The target is the probable thioesterase YBR096W from Saccharomyces cerevisiae.

Target sequence: MGVCTIFRWLFAAYLLSSYKSLPGAYFVRFYYYVIQNLFLPMFTGFETENIKKLEKNEYGCFSYTSLDTYASPFECDFYFHKSNSTYFAELDISRGNLMCKIFQKLMLNSKHYPYIPVANVFTNFLKEIKPFQKYSVSSRIICWDEKWIYVMSRFTIKKGTVLCSLSLTKYVLKDGRKTIKPKDALEYCGLYNEKVAKISEDNLKLLTERCGFHETVPLENLSQEYCSEI

Starting binder sequence: GLEEELMKVVDDFVANEDPSPDEMFISFMQISKLFRKIYDANGKNKELRAKLIAESLGAGLAHGFAVVKRRQQ

Structure prediction before any mutation:
């Protein structure tokens, strides 16, 4: 085996291990979930198994998605850990999957084209992720108000036992220029009841009164006992 | 008809050289719902349906990759 041939195989292996950094990789990874949750169900029926599962769950609006991956070499910086700038792609993919699943009924059955823009994102970096270290990104709705839906995302290692990063995302639901109230969207999806409204109210108070730029510990410790994976 | 409507939506998307992420998503959903309508409507004309879907998919994908490539430069 020639030196040139060995070098070609090593280079190919390096590129394959870094697939997340290839041109268009983010687009493909994000739209994989859009296709799975929104495009394909248009051809198999509007009452999907996900919609049925969510409607049967009293706490369905607080269901979470989980994205399992690893810190690829191109994502890591000069200090041998995942660069802070690379967290947002994984975050966006995990949140996008979540929002497509939670509001699947709305997105599939609307005569118009509702969409869910991000208003802002806040991320607290707590512990580094090292090269090739496996981690998960989980995302769930934690509360809402009259306009905004708040999603918490957690980057964890060691099978979810160690929190590395916590992100808060503020979403608005829109249909053209119209803003759709979170309660109305959740009611349409069959996910609103008095129990989840109370949990949302309590979490909103926690978010607005006990958390901020300097303190996220109350959210880091927020209960997940009633949450199901979707 | 539905074919002309699909072609118009695809042409409008391709004409937008720098679509926002929201514009890309809205266009994707417009095209997808039109694909579904054409699929449902055209039991007799499978060849025309397949051609329209393939041409629209090709044009949309080519533009989507061109946009992504420009943003990574």
């Amino acid at each position: 085996m020639g030196v040139c041939t060995i070098f070609r195989w090593l280079f190919a292996a390096y590129l394959l291990s870094s697939y997340k950094s290839l041109p268009g990789a983010y687009f493909v990874r994000f739209y994989y979930y859009v296709i799975q949750n929104l495009f394909l169900p248009m051809f198999t029926g509007f009452e999907t198994e996900n919609i049925k599962k969510l409607e049967k769950n009293e706490y369905g609006c607080f269901s979470y998605t989980s994205l399992d991956t690893y810190a690829s070499p191109f994502e890591c910086d000069f200090y041998f850990h995942k660069s802070n700038s690379t967290y947002f792609a994984e975050l966006d993919i995990s949140r996008g999957n979540l929002m497509c699943k939670i509001f699947q009924k709305l997105m599939l059955n609307s005569k118009h084209y509702p969409y869910i823009p991000v208003a802002n994102v806040f991320t607290n970096f707590l512990k580094e992720i090292k090269p090739f270290q496996k981690y998960s990104v989980s995302s769930r709705i934690i509360c809402w108000d009259e306009k905004w839906i708040y999603v918490m995302s957690r980057f964890t290692i060691k099978k979810g036992t160690v929190l590395c990063s916590l992100s808060l995302t503020k979403y608005v639901l829109k249909d053209g220029r119209k803003t759709i109230k979170p309660k109305d969207a959740l009611e349409y999806c069959g996910l609103y009841n008095e129990k989840v409204a109370k949990i949302s109210e309590d979490n909103l108070k926690l978010l607005t009164e006990r958390c901020g730029f300097h303190e996220t510990v109350p959210l880091e410790n927020l209960s997940q006992e009633y949450c199901s994976e979707i | 008809g539905l074919e002309e409507e699909l072609m118009k939506v695809v042409d409008d998307f391709v004409a937008n050289e720098d679509p926002s992420p929201d514009e890309m998503f809205i266009s994707f959903m417009q095209i997808s719902k039109l694909f579904r309508k054409i699929y449902d409507a055209n039991g007799k004309n499978k060849e025309l349906r397949a051609k329209l879907i393939a041409e629209s998919l090709g044009a949309g994908l080519a533009h989507g990759f061109a946009v992504v490539k420009r943003r990574q430069q």

All structures and binding changes described here are computational predictions, not experimental observations.

## Mutant 1

The triple replacement p.Met24Ile/p.Phe28Trp/p.Gln72Tyr is predicted to be strongly deleterious. In the starting binder, Met24 of helix 2 rests on target Phe27, while Phe28 sits among target Tyr31, Val34, Ile35 and Phe39. Gln72, on binder helix 3, only grazes target Pro23 and Gly24. The mutant cannot be placed reliably on the target. Tryptophan may be too bulky for its site, but this combination cannot assign blame. The starting sequence remains the working design.

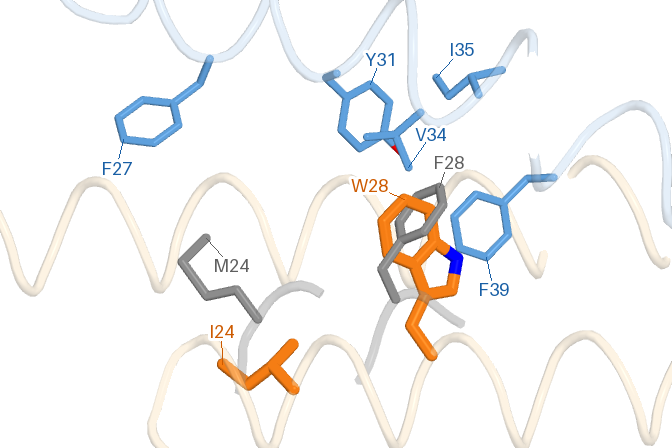
The replacements p.Met24Ile/p.Phe28Trp, with old side chains in gray, new ones in orange, and target Phe27, Tyr31, Val34, Ile35 and Phe39 in blue. Dashes in these pictures mark polar contacts in a single prediction; the text goes by what most predictions agree on, which may be fewer bonds.

## Mutant 2

With p.Phe25Leu, predicted affinity decreases sharply. Binder Phe25, on helix 2, lies against target Val34, Leu38, Met107 and Tyr115, and its backbone hydrogen-bonds to target Tyr31. The leucine version has no dependable binding mode. Hydrophobicity alone seems insufficient here, probably because spanning these residues takes the reach and flat face of a ring.

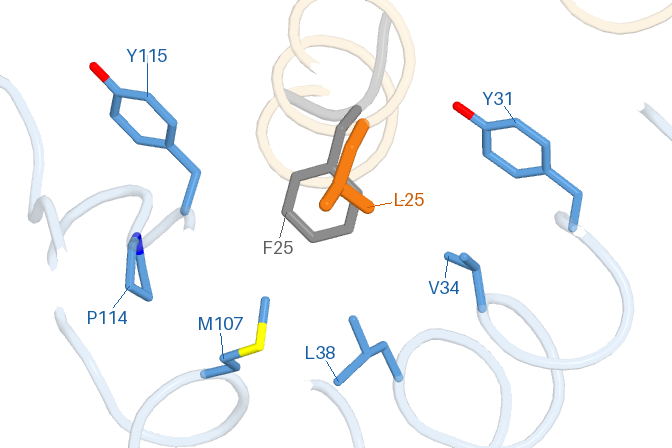
The p.Phe25Leu site with target Tyr31, Val34, Leu38, Met107 and Tyr115.

## Mutant 3

A large decrease in predicted affinity follows p.Asp22Tyr. Binder Asp22, near the start of helix 2, leans on target Tyr115. With tyrosine, the modelled complex is too uncertain for its contacts to be read. The ring may crowd the interface, or the helix may miss an aspartate, which often stabilizes a helical N-terminus.

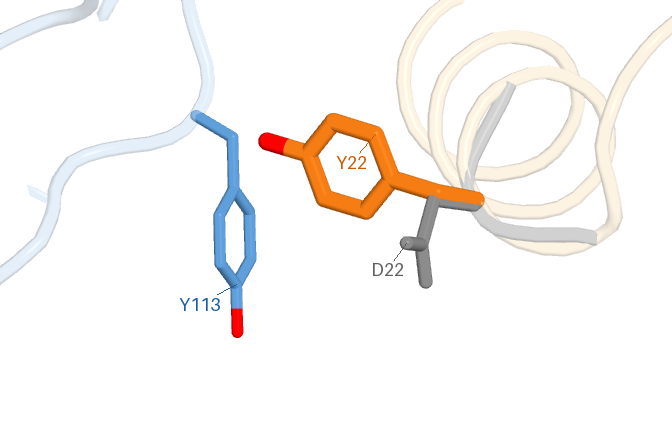
The p.Asp22Tyr site and target Tyr113, with the old binder superposed on the new pose.

## Mutant 4

The replacement p.Val68Leu is predicted to be neutral. Binder Val68, on helix 3, only brushes target Gly24 and Phe27. The longer leucine reaches that phenylalanine properly, but binder Met24 loses its contact with the same ring, so gain and loss may cancel. The working design keeps valine.

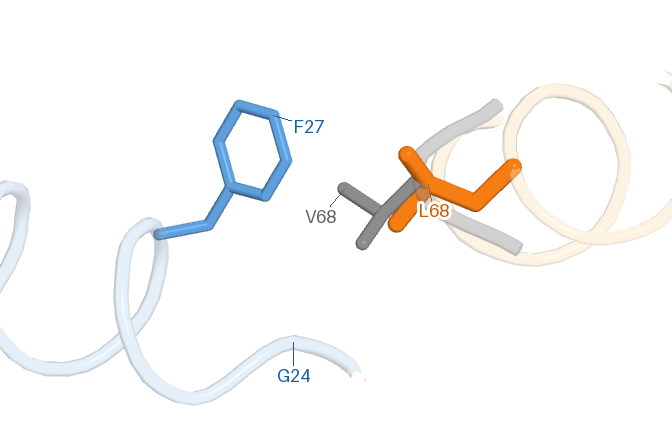
The p.Val68Leu site beside target Gly24 and Phe27.

## Mutant 5

Predicted affinity decreases steeply with p.Phe28Leu. The binder's phenylalanine covers a helical patch of target Tyr31, Val34, Ile35 and Phe39, and with leucine no trustworthy complex emerges. A smaller, branched side chain probably leaves this patch underfilled. Tryptophan also fares poorly in mutant 1, though alongside other replacements, so the site may suit phenylalanine's particular size and shape.

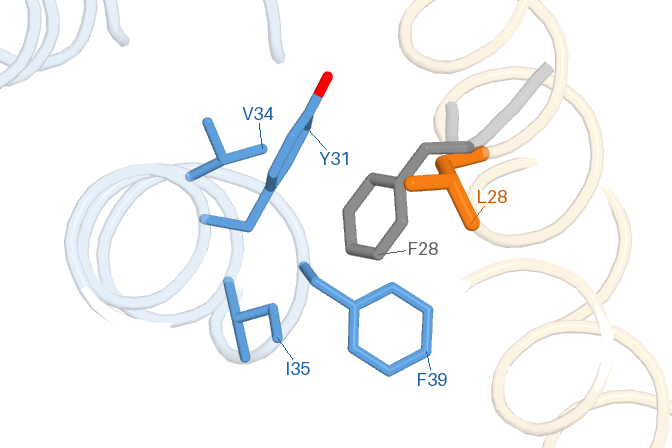
The p.Phe28Leu site with target Tyr31, Val34, Ile35 and Phe39.

## Mutant 6

With p.Val68Asp, predicted affinity increases. Where valine makes only marginal contact, binder Asp68 hydrogen-bonds to the backbone of target Gly24 and Phe27 and fits against both, as well as target Tyr26. Binder Lys69 also gains contact with target Pro23. Here a target loop turns into a helix, and such turns typically expose backbone NH groups. A carboxylate can accept their hydrogen bonds, as valine and leucine cannot, which plausibly explains the gain. This mutant becomes the working design.

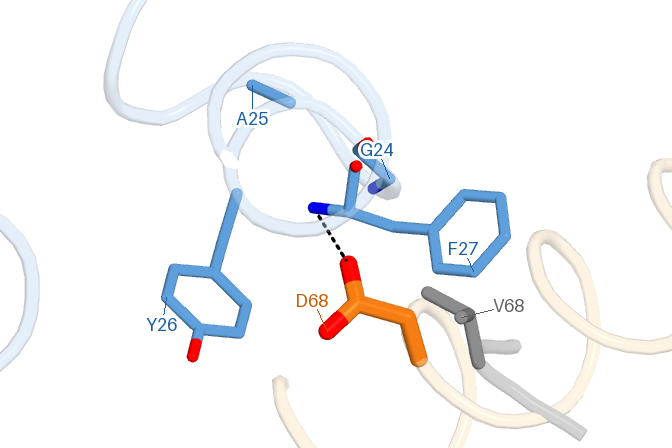
The p.Val68Asp site with target Gly24, Ala25, Tyr26 and Phe27.

## Mutant 7

On helix 2, p.Gln30Leu is predicted to be highly deleterious. Binder Gln30 lies against target Tyr113, which leucine hardly reaches. Binder Lys33 also loses that tyrosine, and backbone hydrogen bonds disappear between binder Lys33 and target Met107 and between binder Arg36 and target Met42. New contacts from binder Ile26 and Arg71, to target Tyr113 and Tyr26 respectively, do not compensate. A longer, polar-tipped side chain may be needed to seat this part of the helix.

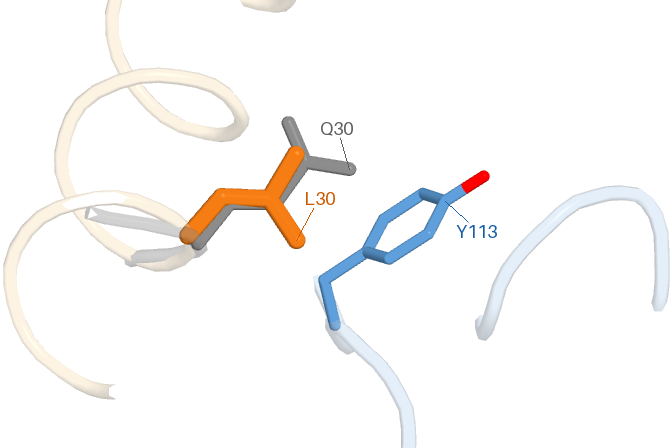
The p.Gln30Leu site next to target Tyr113.

## Mutant 8

Made alone on the working design, p.Gln72Tyr greatly decreases predicted affinity. Binder Gln72 skims target Ser21 through Gly24 and Tyr26, whereas tyrosine finds no lasting partner. Farther away, binder Phe25 loses its backbone hydrogen bond to target Tyr31, and binder Phe28 and Asp22 part from target Ile35 and Pro117, although other contacts form. This suggests that the binder shifts away from its best fit. The same replacement may have contributed to the result for mutant 1.

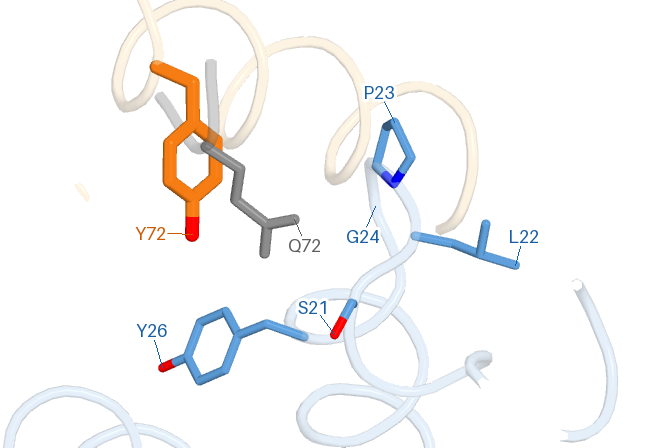
The p.Gln72Tyr site with target Ser21, Leu22, Pro23, Gly24 and Tyr26.

## Mutant 9

The combination p.Gln30Lys/p.Arg36Lys/p.Arg49Leu is predicted to be beneficial. Binder Lys30 keeps glutamine's contact with target Tyr113. Binder Lys36, like the arginine, lies on target Met42 and Phe43 and hydrogen-bonds to the methionine's backbone. On binder helix 3, Leu49 reaches target Phe43, where Arg49 has no consistent contact. Binder Met29 and Ile53 also pick up target Met42 and Phe39 respectively, while binder Asp68 lets go of target Gly24. Better coverage of the hydrophobic surface may explain the gain, but no single replacement can be credited. All three enter the working design.

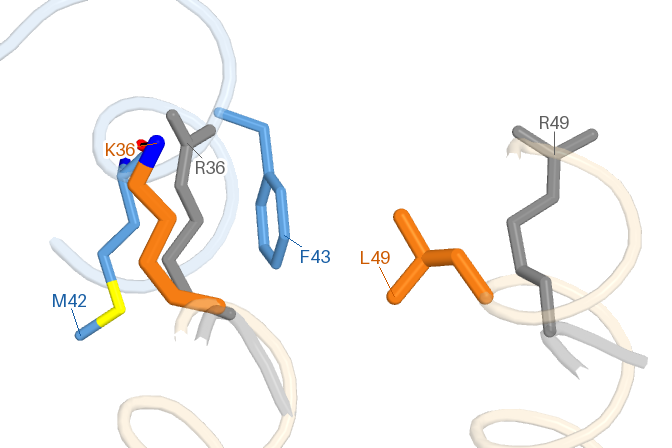
The p.Arg36Lys/p.Arg49Leu sites with target Met42 and Phe43.

## Mutant 10

Predicted affinity increases with p.Gly60Trp. Binder Gly60, on helix 3, has no side chain to offer the target, while tryptophan lays its indole against target Phe27 and Tyr31. It probably fills vacant space beside those aromatic rings. Binder Phe35 gains target Phe43 and binder Phe65 gains target Val28, although the recent contacts of binder Met29 with target Met42 and binder Leu49 with target Phe43 lapse. Trp60 is carried forward in the working design.

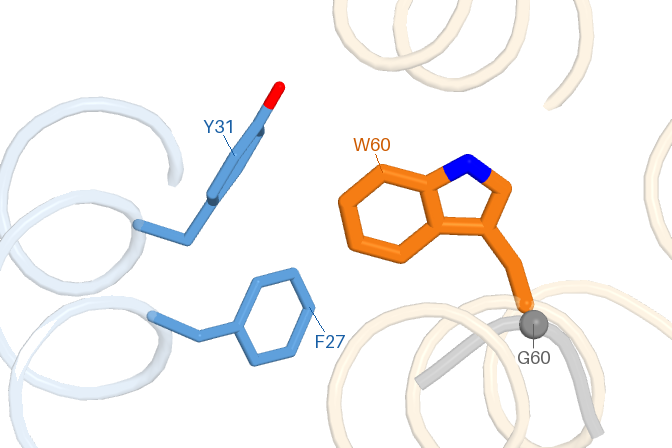
The p.Gly60Trp site with target Phe27 and Tyr31.

## Mutant 11

Predicted affinity is essentially unchanged by p.Phe35Leu/p.Asp68Gln/p.Lys69Ala. Binder Leu35 keeps target Phe39 but loses target Phe43, and binder Ala69 still meets target Pro23. Binder Gln68 rests on target Tyr26 and Phe27 without aspartate's backbone hydrogen bond. That bond therefore seems dispensable in this setting, perhaps because new contacts from binder Met29, Leu49 and Gln72 offset its loss. The working design stays as it is.

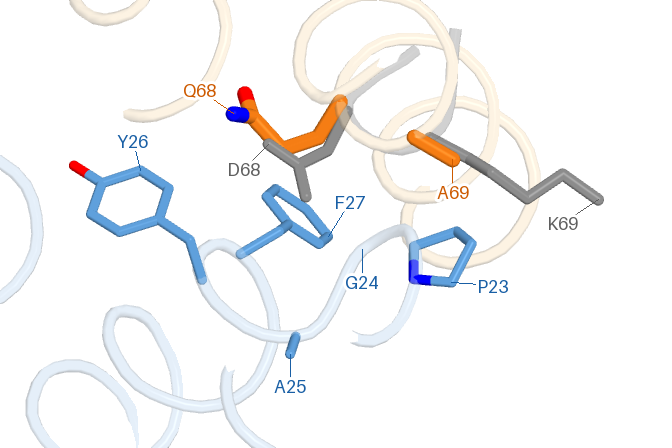
The p.Asp68Gln/p.Lys69Ala sites with target Pro23 through Phe27.

## Mutant 12

The single replacement p.Phe35Val is predicted to be neutral. Binder Phe35, on helix 2, contacts target Phe39 and Phe43, while valine only grazes the latter. Binder Leu49 regains target Phe43 and may cover for the missing ring, even as binder Phe65 loses target Phe27 and Val28. Together with mutant 11, this suggests that binder position 35 tolerates smaller hydrophobic residues. Valine is not adopted.

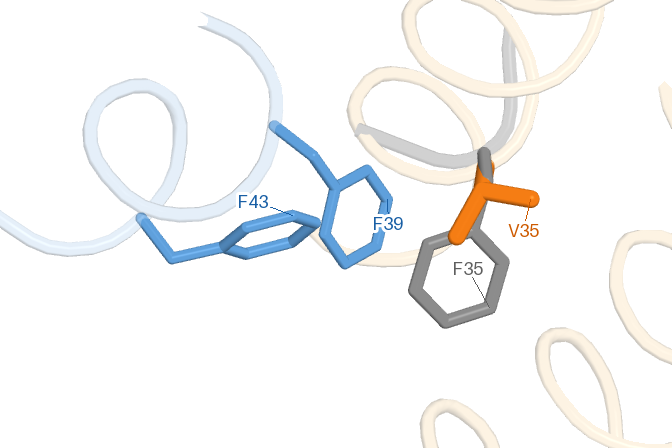
The p.Phe35Val site with target Phe39 and Phe43.

## Mutant 13

With p.Leu61Met, predicted affinity holds about level. Binder Leu61, on helix 3, sits against target Phe27, and methionine makes only glancing contact with that ring and target Ile35. Other binder side chains, including Trp60, still cover the ring, which may be why the looser fit costs little. The working design retains leucine.

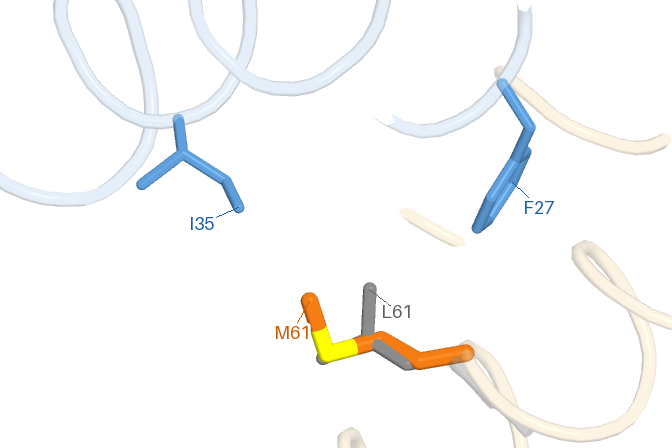
The p.Leu61Met site with target Phe27 and Ile35.

## Mutant 14

Together, p.Lys36Gln/p.Gly64Glu/p.Phe65Ser are predicted to be severely deleterious. Binder Gln36 stays on target Met42 and Phe43 but lacks lysine's hydrogen bond to the backbone. Binder Gly64 lies just within reach of target Phe27, and binder Phe65 covers target Pro23, Gly24, Phe27 and Val28, but neither glutamate nor serine holds a contact. The changes spread along helix 2, where binder Met24 loses target Phe27, binder Phe28 loses target Ile35, and binder Phe25 loses its hydrogen bond. Removing a ring, placing a charge near a nonpolar surface and dropping the lysine could each contribute, and none is kept.

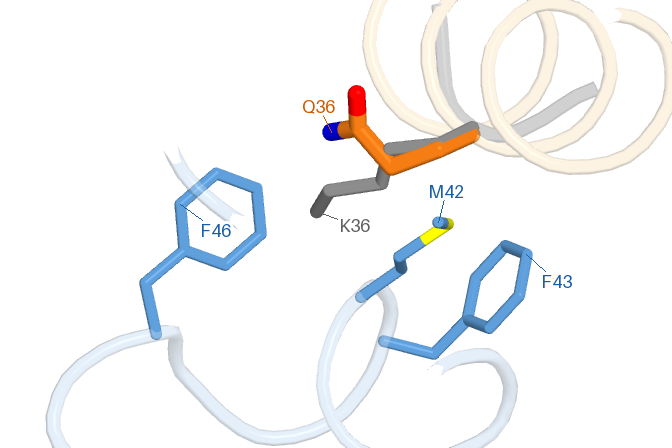
The p.Lys36Gln site with target Met42, Phe43 and Phe46.

## Mutant 15

No appreciable change in predicted affinity accompanies p.Pro21Gln. Binder Pro21, at the start of helix 2, lightly touches target Tyr31, whereas glutamine hydrogen-bonds to target Tyr26. Binder Gln72 gains target Pro23, but binder Met24 and Phe35 lose target Phe27 and Phe39 respectively. These changes may balance, and a new hydrogen bond often adds little when it replaces bonds to water. Proline stays.

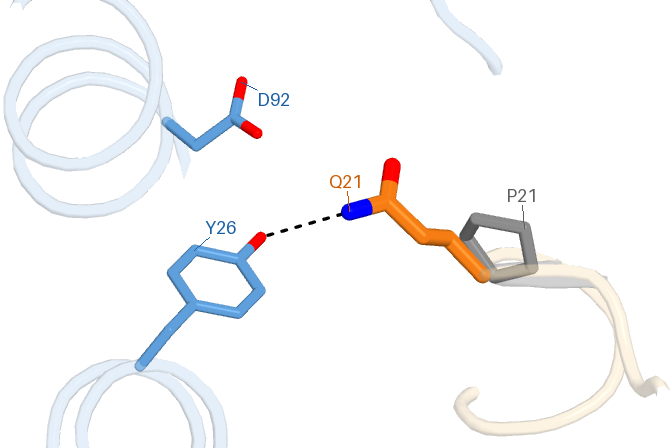
The p.Pro21Gln site with target Tyr26 and Asp92.

## What the predictions favor

The best design of the series is mutant 10, which carries p.Gln30Lys/p.Arg36Lys/p.Arg49Leu/p.Gly60Trp/p.Val68Asp. Its predicted affinity is far above that of the start, and its interface is modelled with confidence.

Final binder sequence: GLEEELMKVVDDFVANEDPSPDEMFISFMKISKLFKKIYDANGKNKELLAKLIAESLGAWLAHGFAVDKRRQQ

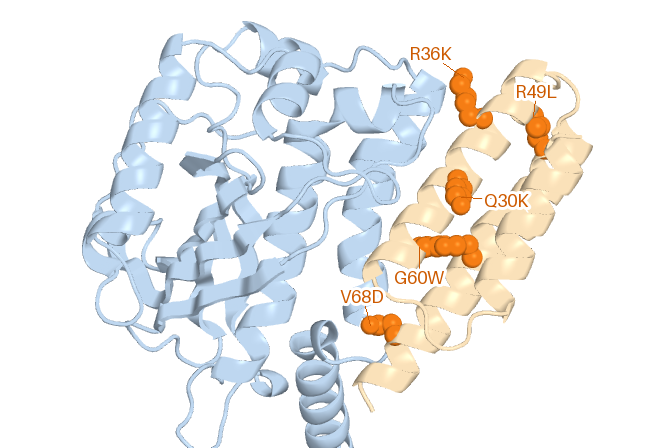
The whole final complex, with the target in pale blue, the binder in pale orange, and side chains that differ from the start as orange spheres.

The predictions favor a binder that covers the target's hydrophobic helical face with aromatic rings and meets its edges with polar groups. On binder helix 2, that means phenylalanine at 25 and 28, aspartate at 22, and a long, polar-tipped glutamine or lysine at 30. Binder Lys33 and Lys36 combine nonpolar packing with hydrogen bonds to the target backbone, although the first is never varied and arginine can make the same contacts as the second.

On binder helix 3, they favor tryptophan at 60, against target Phe27 and Tyr31, and a polar residue at 68, where aspartate has the clearest support and glutamine is tolerated in combination. Binder Phe65 and Leu49 are worth keeping, though neither is tested alone. Binder positions 21, 35, 61 and 69 appear more permissive.

The replacements to avoid in the binder are leucine at 25, 28 or 30, tyrosine at 22 or 72, and the combination of Gln36, Glu64 and Ser65. Added bulk is favored where it finds a complementary target surface, as at binder position 60, but can be costly in predicted affinity at the rim of the interface.